Minibinder design against a Devosia DUF6894 protein

The target is a DUF6894 domain-containing protein from Devosia, and the sequence used may be just one of its domains. The site spans a helix, neighbouring strands and loops, and mixes hydrophobic and charged side chains.

Target sequence: MGRYYFNVRRDETVFEDRTGIVLPGMVEAWEWAVKDALTLLREGSIDGARHHYWIEVCDDEHRAVVAFPIDRVTVQ

Starting binder, 90 residues: SKDRNLIKFAYRLINNPSELGPEDYDDVEELKSLAAELLILLEEKEETKDKETAEKIRELIDELVAKIIQIVLRLNRRIRQRKIARRRRQ

Predicted starting complex, target first:
Amino acid sequence: MGRYYFNVRRDETVFEDRTGIVLPGMVEAWEWAVKDALTLLREGSIDGARHHYWIEVCDDEHRAVVAFPIDRVTVQ
Amino acid sequence: SKDRNLIKFAYRLINNPSELGPEDYDDVEELKSLAAELLILLEEKEETKDKETAEKIRELIDELVAKIIQIVLRLNRRIRQRKIARRRRQ
């Protein structure tokens, strides 16, 4: 169990999640980050032509344990 | 537009009170304020002819978009967490 923070990175700027959620471990943190990315893609809410958006998950020691570009998550 | 799609997503979350709890209230109020500001900036950008001014408005829009993305994802995660907790009571 640990608290994981789901930051959004736009190009070189990080927008921090200051709340976080408690999850069993990094596998769950990765799964929840993928769900966030899929939500944004499904909603058509991000402009990948203007900016590179990433999800960057940090643990409570401020280490980035999961990081990927949102558009890397492909749907069938 | 992608910016307008984000506003639609935000309003759908705000207008679904059956999925919201007390821990969401501050985020909901902030989201309402940011979504309203984003609509105003989108209208100003559409009406602006000056290229330099339009680019400055675009920069403000991009800052609001990033803040709104954070809040909508955070709300969505809390909603998901509550749904999981409900299923585990069965």

All structures and binding changes here are computed, and none has been checked by measurement. The binder initially meets the target through its first and third helices. Mutations are always in the binder, and each step modifies the current lead, which begins as the starting design.

The first step puts arginine in place of Lys2, methionine in place of Arg74 and leucine in place of Arg77. The predicted outcome is a large loss of binding, with no reliable pose. In the lead, Lys2 meets target Ile46 and Asp47, and Arg74 touches target Thr19. Arg77 lies against target Phe6 and Trp32 while forming salt bridges to target Asp17 and Asp36. Leucine cannot make those bridges, a plausible cause of the loss.

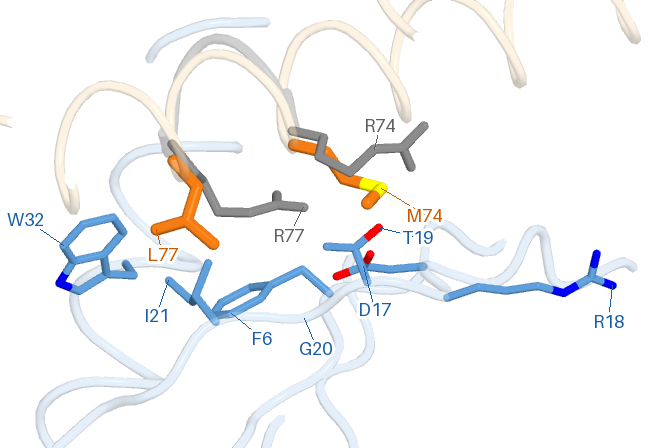
Leu77 and Met74 laid onto the lead's pose near target Phe6, Asp17, Thr19 and Trp32, with old side chains gray, new ones orange and target residues blue. Each close-up shows one of several predicted models, with close polar atoms joined by dashes; the text goes by what most predictions agree on, which may be fewer bonds.

Next come aspartate in place of Glu63, threonine in place of Ala66 and valine in place of Gln70. This mutant should bind more avidly than the current lead. Asp63 keeps the salt bridge to target Arg10, and Thr66 still rests on target Phe15. Val70 gives up glutamine's hydrogen bonds to the backbone of target Phe6 and Phe15 but packs against target Val8 and Phe15, a patch that may suit a compact hydrophobic group. Binder Arg74 also gains a bridge to target Asp17. The credit cannot be divided, and all three mutations are carried forward.

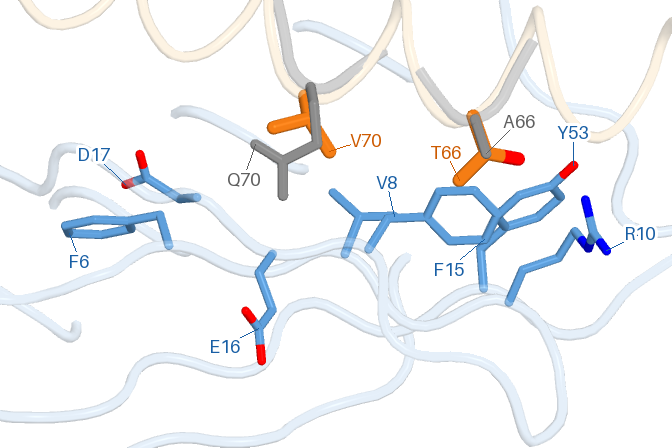
Val70 and Thr66 beside target Phe6, Val8, Arg10 and Phe15.

With glutamate in place of Lys67, alanine in place of Arg74 and glycine in place of Arg78, predicted binding improves. Glu67 lies on target Phe15 as lysine did. Ala74 loses the bridge to target Asp17, Gly78 loses a glancing contact with target Thr19, and binder Ile69 leaves target Val8. These contacts do not explain the gain, though shedding positive charge near target Arg10 and Arg18 could help. This variant becomes the current lead.

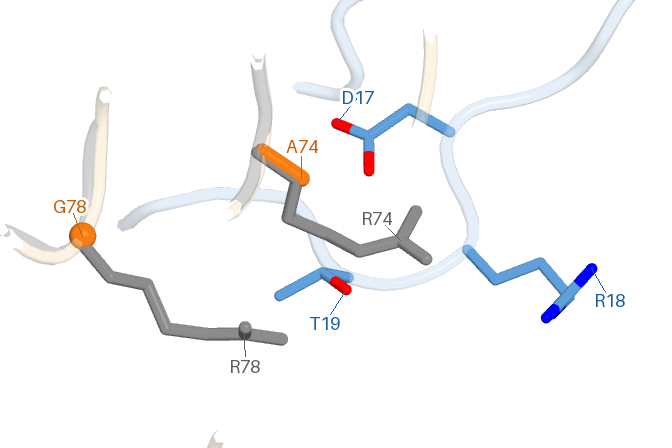
Ala74 and Gly78 near target Asp17, Arg18 and Thr19.

The modelled outcome of phenylalanine in place of Leu73, proline in place of Arg77 and methionine in place of Ile84 is a severe loss of binding. No dependable pose emerges. In the lead, Leu73 fits against target Asp36 and Leu40, and Ile84 against target Trp32. Proline removes Arg77's salt bridges and, lacking a backbone NH, probably distorts the helix that carries most of the interface.

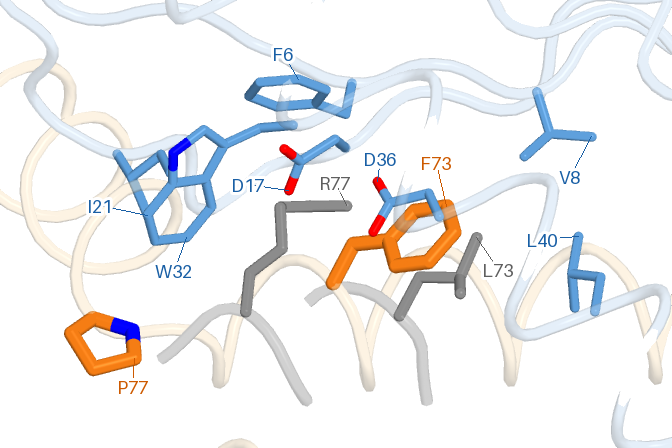
Phe73 and Pro77 overlaid on the lead's pose, near target Asp17, Trp32, Asp36 and Leu40.

A mutant with lysine in place of Glu30, tyrosine in place of Arg77 and alanine in place of Arg80 should bind far less avidly than the current lead. Its placement is uncertain. Both binder arginines pair with target Asp36 and pack on target Trp32, so that aspartate is left without its partners. Lys30 also puts a like charge where glutamate paired with target Arg18.

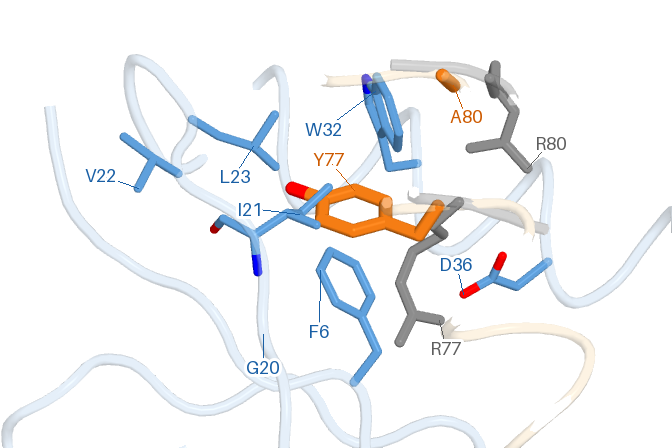
Tyr77 and Ala80 overlaid on the lead's pose, near target Phe6, Trp32 and Asp36.

Given proline in place of Leu6, tryptophan in place of Arg58 and histidine in place of Arg77, computed binding deteriorates sharply. The binder adopts a different pose. Pro6 loses leucine's contact with target Ser45, and His77 has no steady partner. Trp58, where arginine lay against target Arg50, packs on target Trp30, Val65, Val66 and Ala67, outside the original site. That new packing apparently does not make up for what is lost.

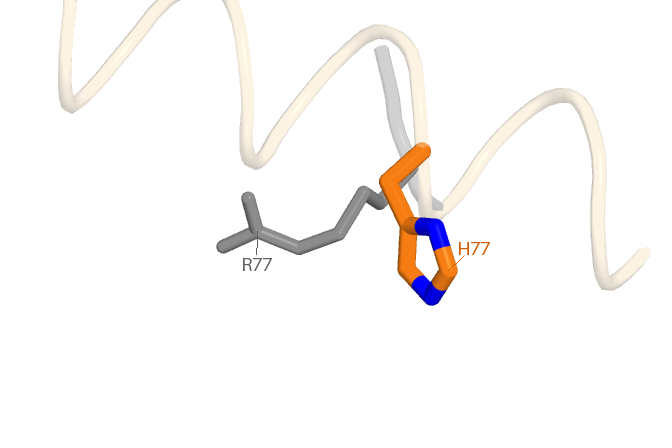
His77 with the earlier binder laid onto the new pose, with no target residue close enough to draw.

The expected outcome of arginine in place of Glu55, methionine in place of Val70 and tyrosine in place of Arg77 is a large loss of binding, without a trustworthy pose. Arg55 turns a salt bridge with target Arg50 into a likely repulsion, and methionine may fit less neatly than valine against target Val8 and Phe15. Tyrosine could pack on the target's aromatic rings but offers its aspartates no positive charge.

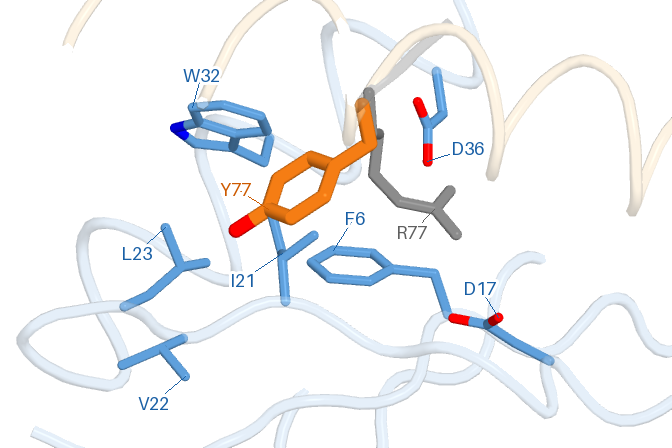
Tyr77 overlaid on the lead's pose, near target Phe6, Asp17, Trp32 and Asp36.

The mutant with methionine in place of Ile69, tyrosine in place of Val70 and tryptophan in place of Arg77 should bind much more weakly than the current lead. The model cannot place it with confidence. Ile69 and Val70 ordinarily cover target Leu40, Val8 and Phe15. Larger groups may crowd this patch, while tryptophan again removes the bridges to target Asp17 and Asp36.

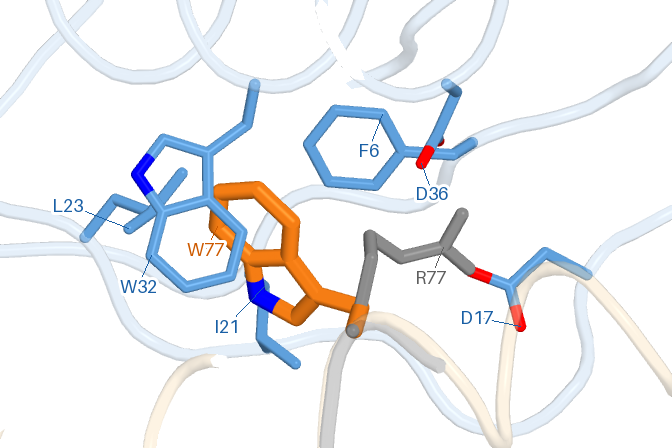
Trp77 overlaid on the lead's pose, near target Phe6, Asp17, Trp32 and Asp36.

With lysine in place of both Leu73 and Ala74, and aspartate in place of Arg77, predicted binding deteriorates greatly. No reliable complex results. Asp77 would face target Asp17 and Asp36 with their own charge, and Lys73 brings a charge to hydrophobic target Leu40. Lysines nearby, including one where alanine only grazed the target, do not appear to stand in for the arginine.

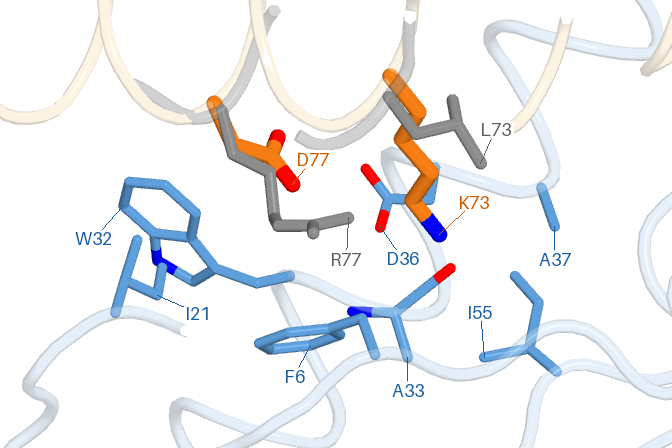
Asp77 and Lys73 overlaid on the lead's pose, near target Phe6, Trp32 and Asp36.

The predicted outcome of glutamate in place of Lys45, isoleucine in place of Val65 and lysine in place of Glu67 is no real change in binding. Binder position 45 has no steady target contact either way, and position 65 exchanges a light touch on target Ser45 for one on target Tyr53. Lys67 packs on target Phe15 as glutamate did, suggesting that either charge is tolerated. Binder Lys2 gains a hydrogen bond to the backbone of target Ile46, but the current lead stays.

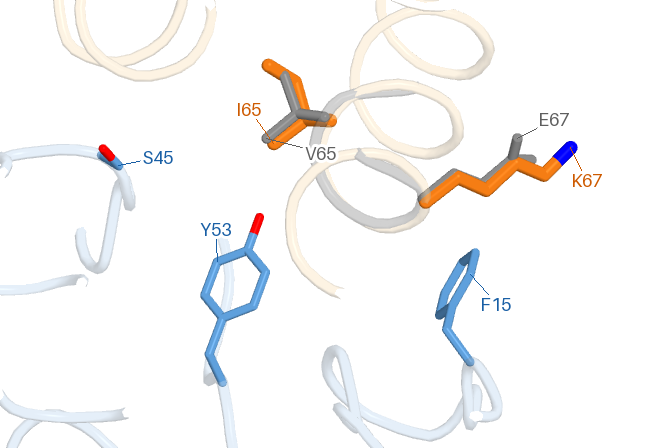
Lys67 and Ile65 with target Phe15, Ser45 and Tyr53.

A mutant carrying phenylalanine in place of Arg58, glutamine in place of Glu67 and proline in place of Arg80 should bind far less avidly than the current lead. Its pose is unresolved. Phe58 removes a like-charge approach to target Arg50, and glutamine is a mild change beside target Phe15. Proline is the likelier problem, since it removes Arg80's bridge to target Asp36 and may kink the helix.

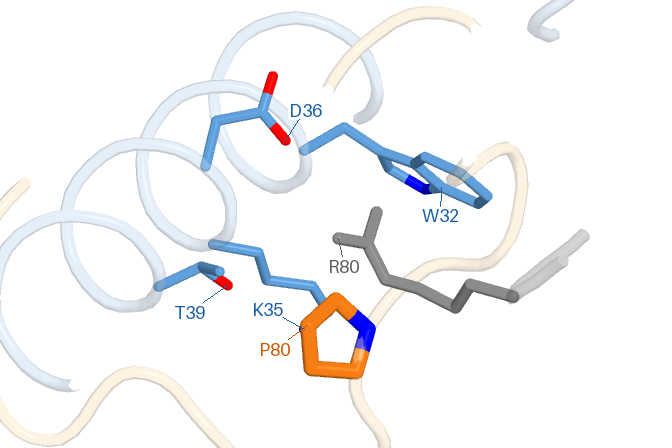
Pro80 overlaid on the lead's pose, near target Trp32, Lys35, Asp36 and Thr39.

For glutamate in place of Asp27, methionine in place of Glu30 and proline in place of Ala74, modelled binding falls steeply. Position 27 loses a faint contact with target Thr19, and Met30 loses the salt bridge to target Arg18. Pro74 brushes target Asp17 and Thr19 much as alanine did. Binder Thr66 gains a hydrogen bond to target Arg10, while Val70 leaves target Asp17. These modest shifts hardly explain so large a loss, and strain from a mid-helix proline may contribute.

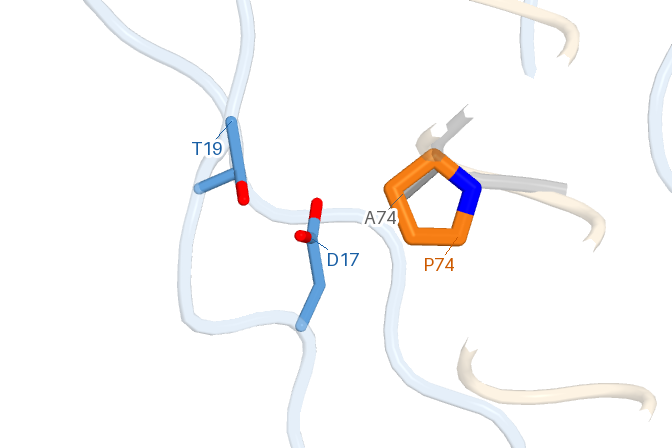
Pro74 beside target Asp17 and Thr19.

The computed outcome of threonine in place of Leu6, leucine in place of Glu67 and tyrosine in place of Leu73 is a large loss of binding. The pose changes. Thr6 only skims target Ser45, where leucine packed, and Leu67 stays on target Phe15. Tyr73 retains target Asp36 and Leu40 and adds target Thr39. The bulkier ring may push the helix out of position despite the added contact.

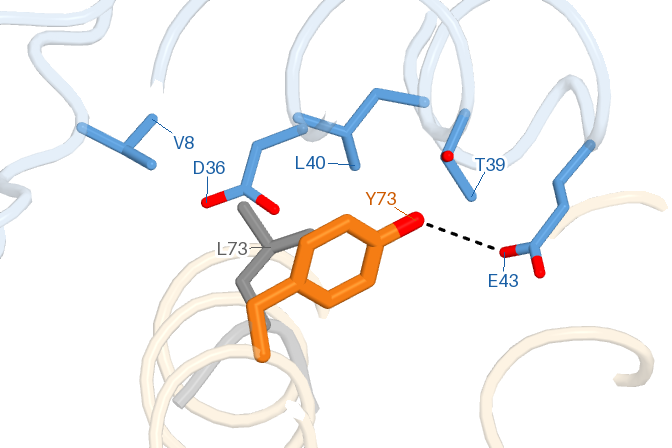
Tyr73 among target Val8, Asp36, Thr39, Leu40 and Glu43.

The mutant with serine in place of Val65, glutamate in place of Arg77 and tyrosine in place of Gln81 should bind much less avidly than the current lead. It has no convincing pose. Val65 is peripheral, but Gln81 packs on target Ile21 and Trp32 and hydrogen-bonds to the backbone of target Val22, which tyrosine may not reproduce. Glu77 is probably repelled by target Asp17 and Asp36.

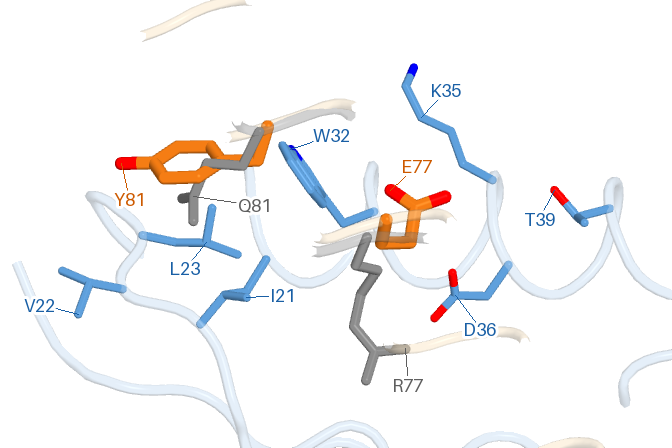
Glu77 and Tyr81 overlaid on the lead's pose, near target Ile21, Val22, Trp32 and Asp36.

With proline in place of Glu30, lysine in place of Glu67 and glutamate in place of Arg77, expected binding deteriorates severely. Again the pose is unreliable. Lys67 was tolerated earlier, which points to the other two mutations. Pro30 removes the bridge to target Arg18 and may disturb the second helix, while Glu77 reverses the charge facing the target's aspartates.

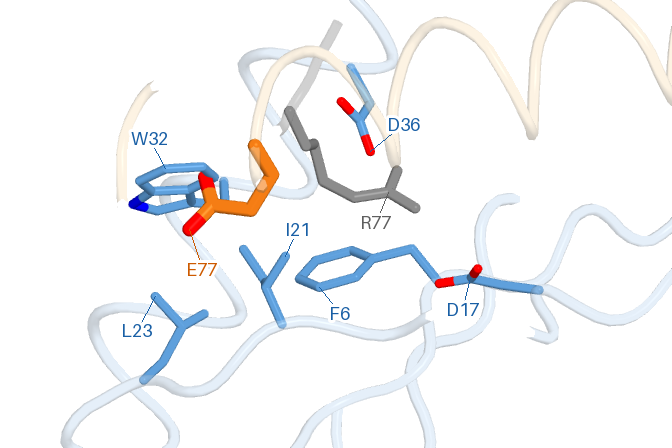
Glu77 overlaid on the lead's pose, near target Phe6, Asp17, Trp32 and Asp36.

The predicted outcome of lysine in place of both Asn5 and Leu6, with proline in place of Ile69, is a large loss of binding. No firm pose is found. In the lead, Asn5 hydrogen-bonds to the backbone of target Gly44, Leu6 rests on target Ser45 and Ile69 on target Leu40. The mutations probably unsettle both main contact helices at once.

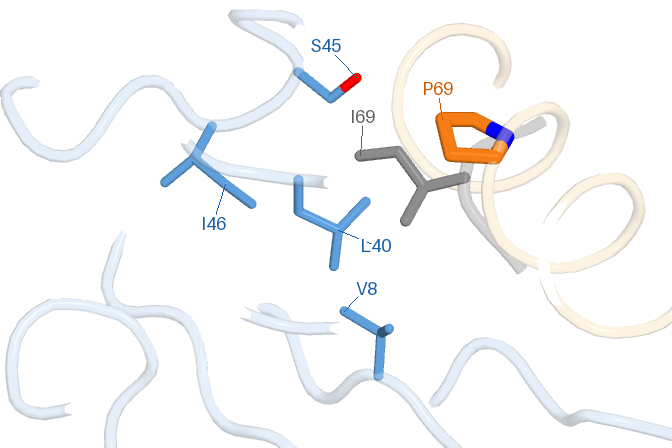
Pro69 with target Val8, Leu40, Ser45 and Ile46.

A mutant with leucine in place of Phe9, glutamine in place of Arg58 and glycine in place of Leu73 should bind less avidly than the current lead. Gln58 still packs on target Arg50, now without the like charge. However, Leu9 leaves target Thr39 and only grazes target Glu43, and Gly73 loses target Asp36 and Leu40. Binder Lys2, Leu6 and Arg77 each lose some packing, and Arg80 comes close to the like charge of target Lys35. The smaller side chains seem to leave the target's helix poorly covered.

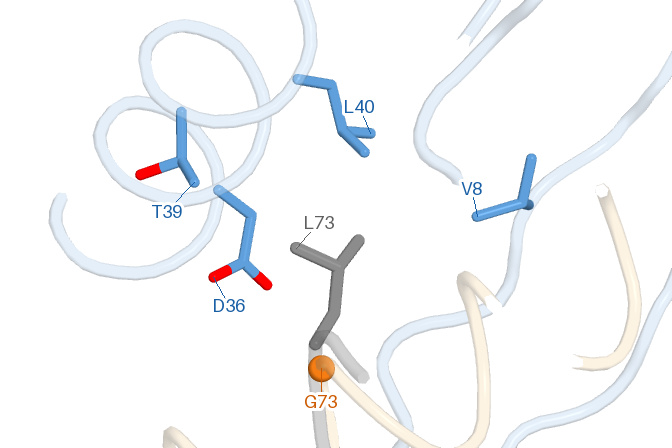
Gly73 facing target Val8, Asp36, Thr39 and Leu40.

For tyrosine in place of both Asn5 and Phe9, with lysine in place of Arg80, predicted binding deteriorates sharply. Tyr5 trades the hydrogen bond to target Gly44 for one to target Glu43, and Tyr9 loses phenylalanine's packing on target Thr39 and Glu43. Lys80 stays on target Trp32 but no longer bridges to target Asp36, so charge alone may not suffice here. Binder Lys2, Leu6 and Gln81 also lose packing.

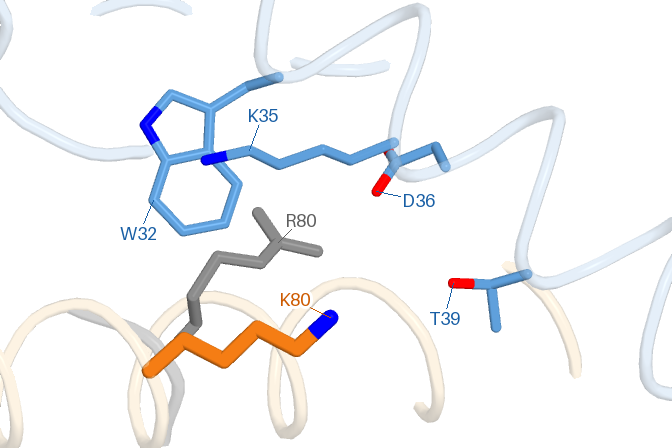
Lys80 near target Trp32, Lys35, Asp36 and Thr39.

The modelled outcome of lysine in place of both Glu30 and Arg58, with asparagine in place of Asp62, is a large loss of binding. Lys30 loses the bridge to target Arg18, and Lys58 scarcely reaches target Arg50. Asn62 hydrogen-bonds to target Arg10 and Tyr53 but gives up aspartate's bridge to target Arg50 and its contacts with target His51. The first helix also loosens. Removing two acids that face target arginines is a likely cause.

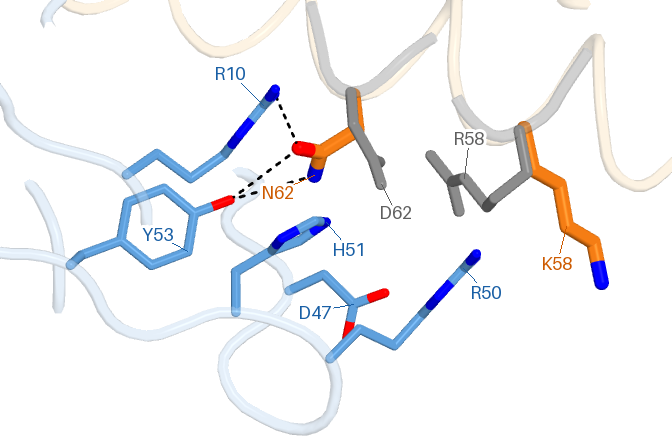
Asn62 and Lys58 among target Arg10, Arg50, His51 and Tyr53.

The best design is the one from the third step, which adds Asp63, Thr66, Glu67, Val70, Ala74 and Gly78 to the start. It is predicted to bind better than the starting design, and its interface is modelled with confidence.

Final sequence: SKDRNLIKFAYRLINNPSELGPEDYDDVEELKSLAAELLILLEEKEETKDKETAEKIRELIDDLVTEIIVIVLALNRGIRQRKIARRRRQ

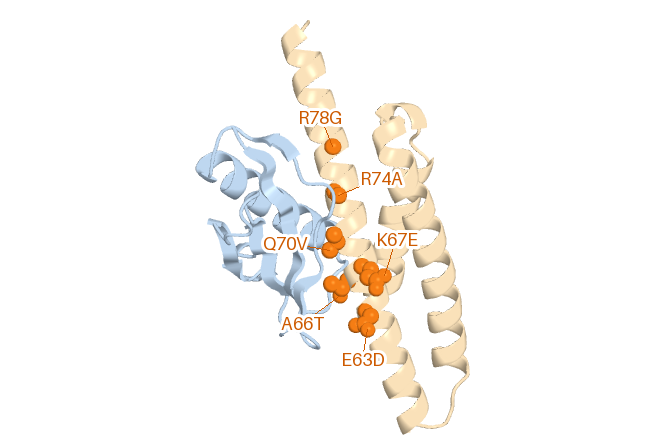
The whole final complex, with the target pale blue, the binder pale orange and the side chains that differ from the start as orange spheres.

The predictions favor an unbroken third helix that follows the target's alternating charged and hydrophobic patches, although no mutation was tried alone. The strongest pattern is at binder position 77, where arginine combines aromatic packing with bridges to target Asp17 and Asp36. Every variant lacking it fares far worse. Arg80 reinforces that region, with Gln81 and Ile84 against target Trp32.

In the middle, the models favor Ile69 and Leu73 against target Leu40, and compact Thr66 and Val70 against target Val8 and Phe15. Acids at binder positions 30, 55, 62 and 63 suit target Arg18, Arg50 and Arg10. On the first helix, Asn5, Leu6, Phe9 and Arg12 hold the stretch from target Thr39 to Ser45. Binder positions 45, 65 and 67 look more forgiving, and 74 and 78 can be small.

The predictions argue against prolines in the contact helices, acidic or neutral replacements for Arg77 and Arg80, bulky rings at 70 or 73, glycine at 73, and removing the acids that face the target's arginines.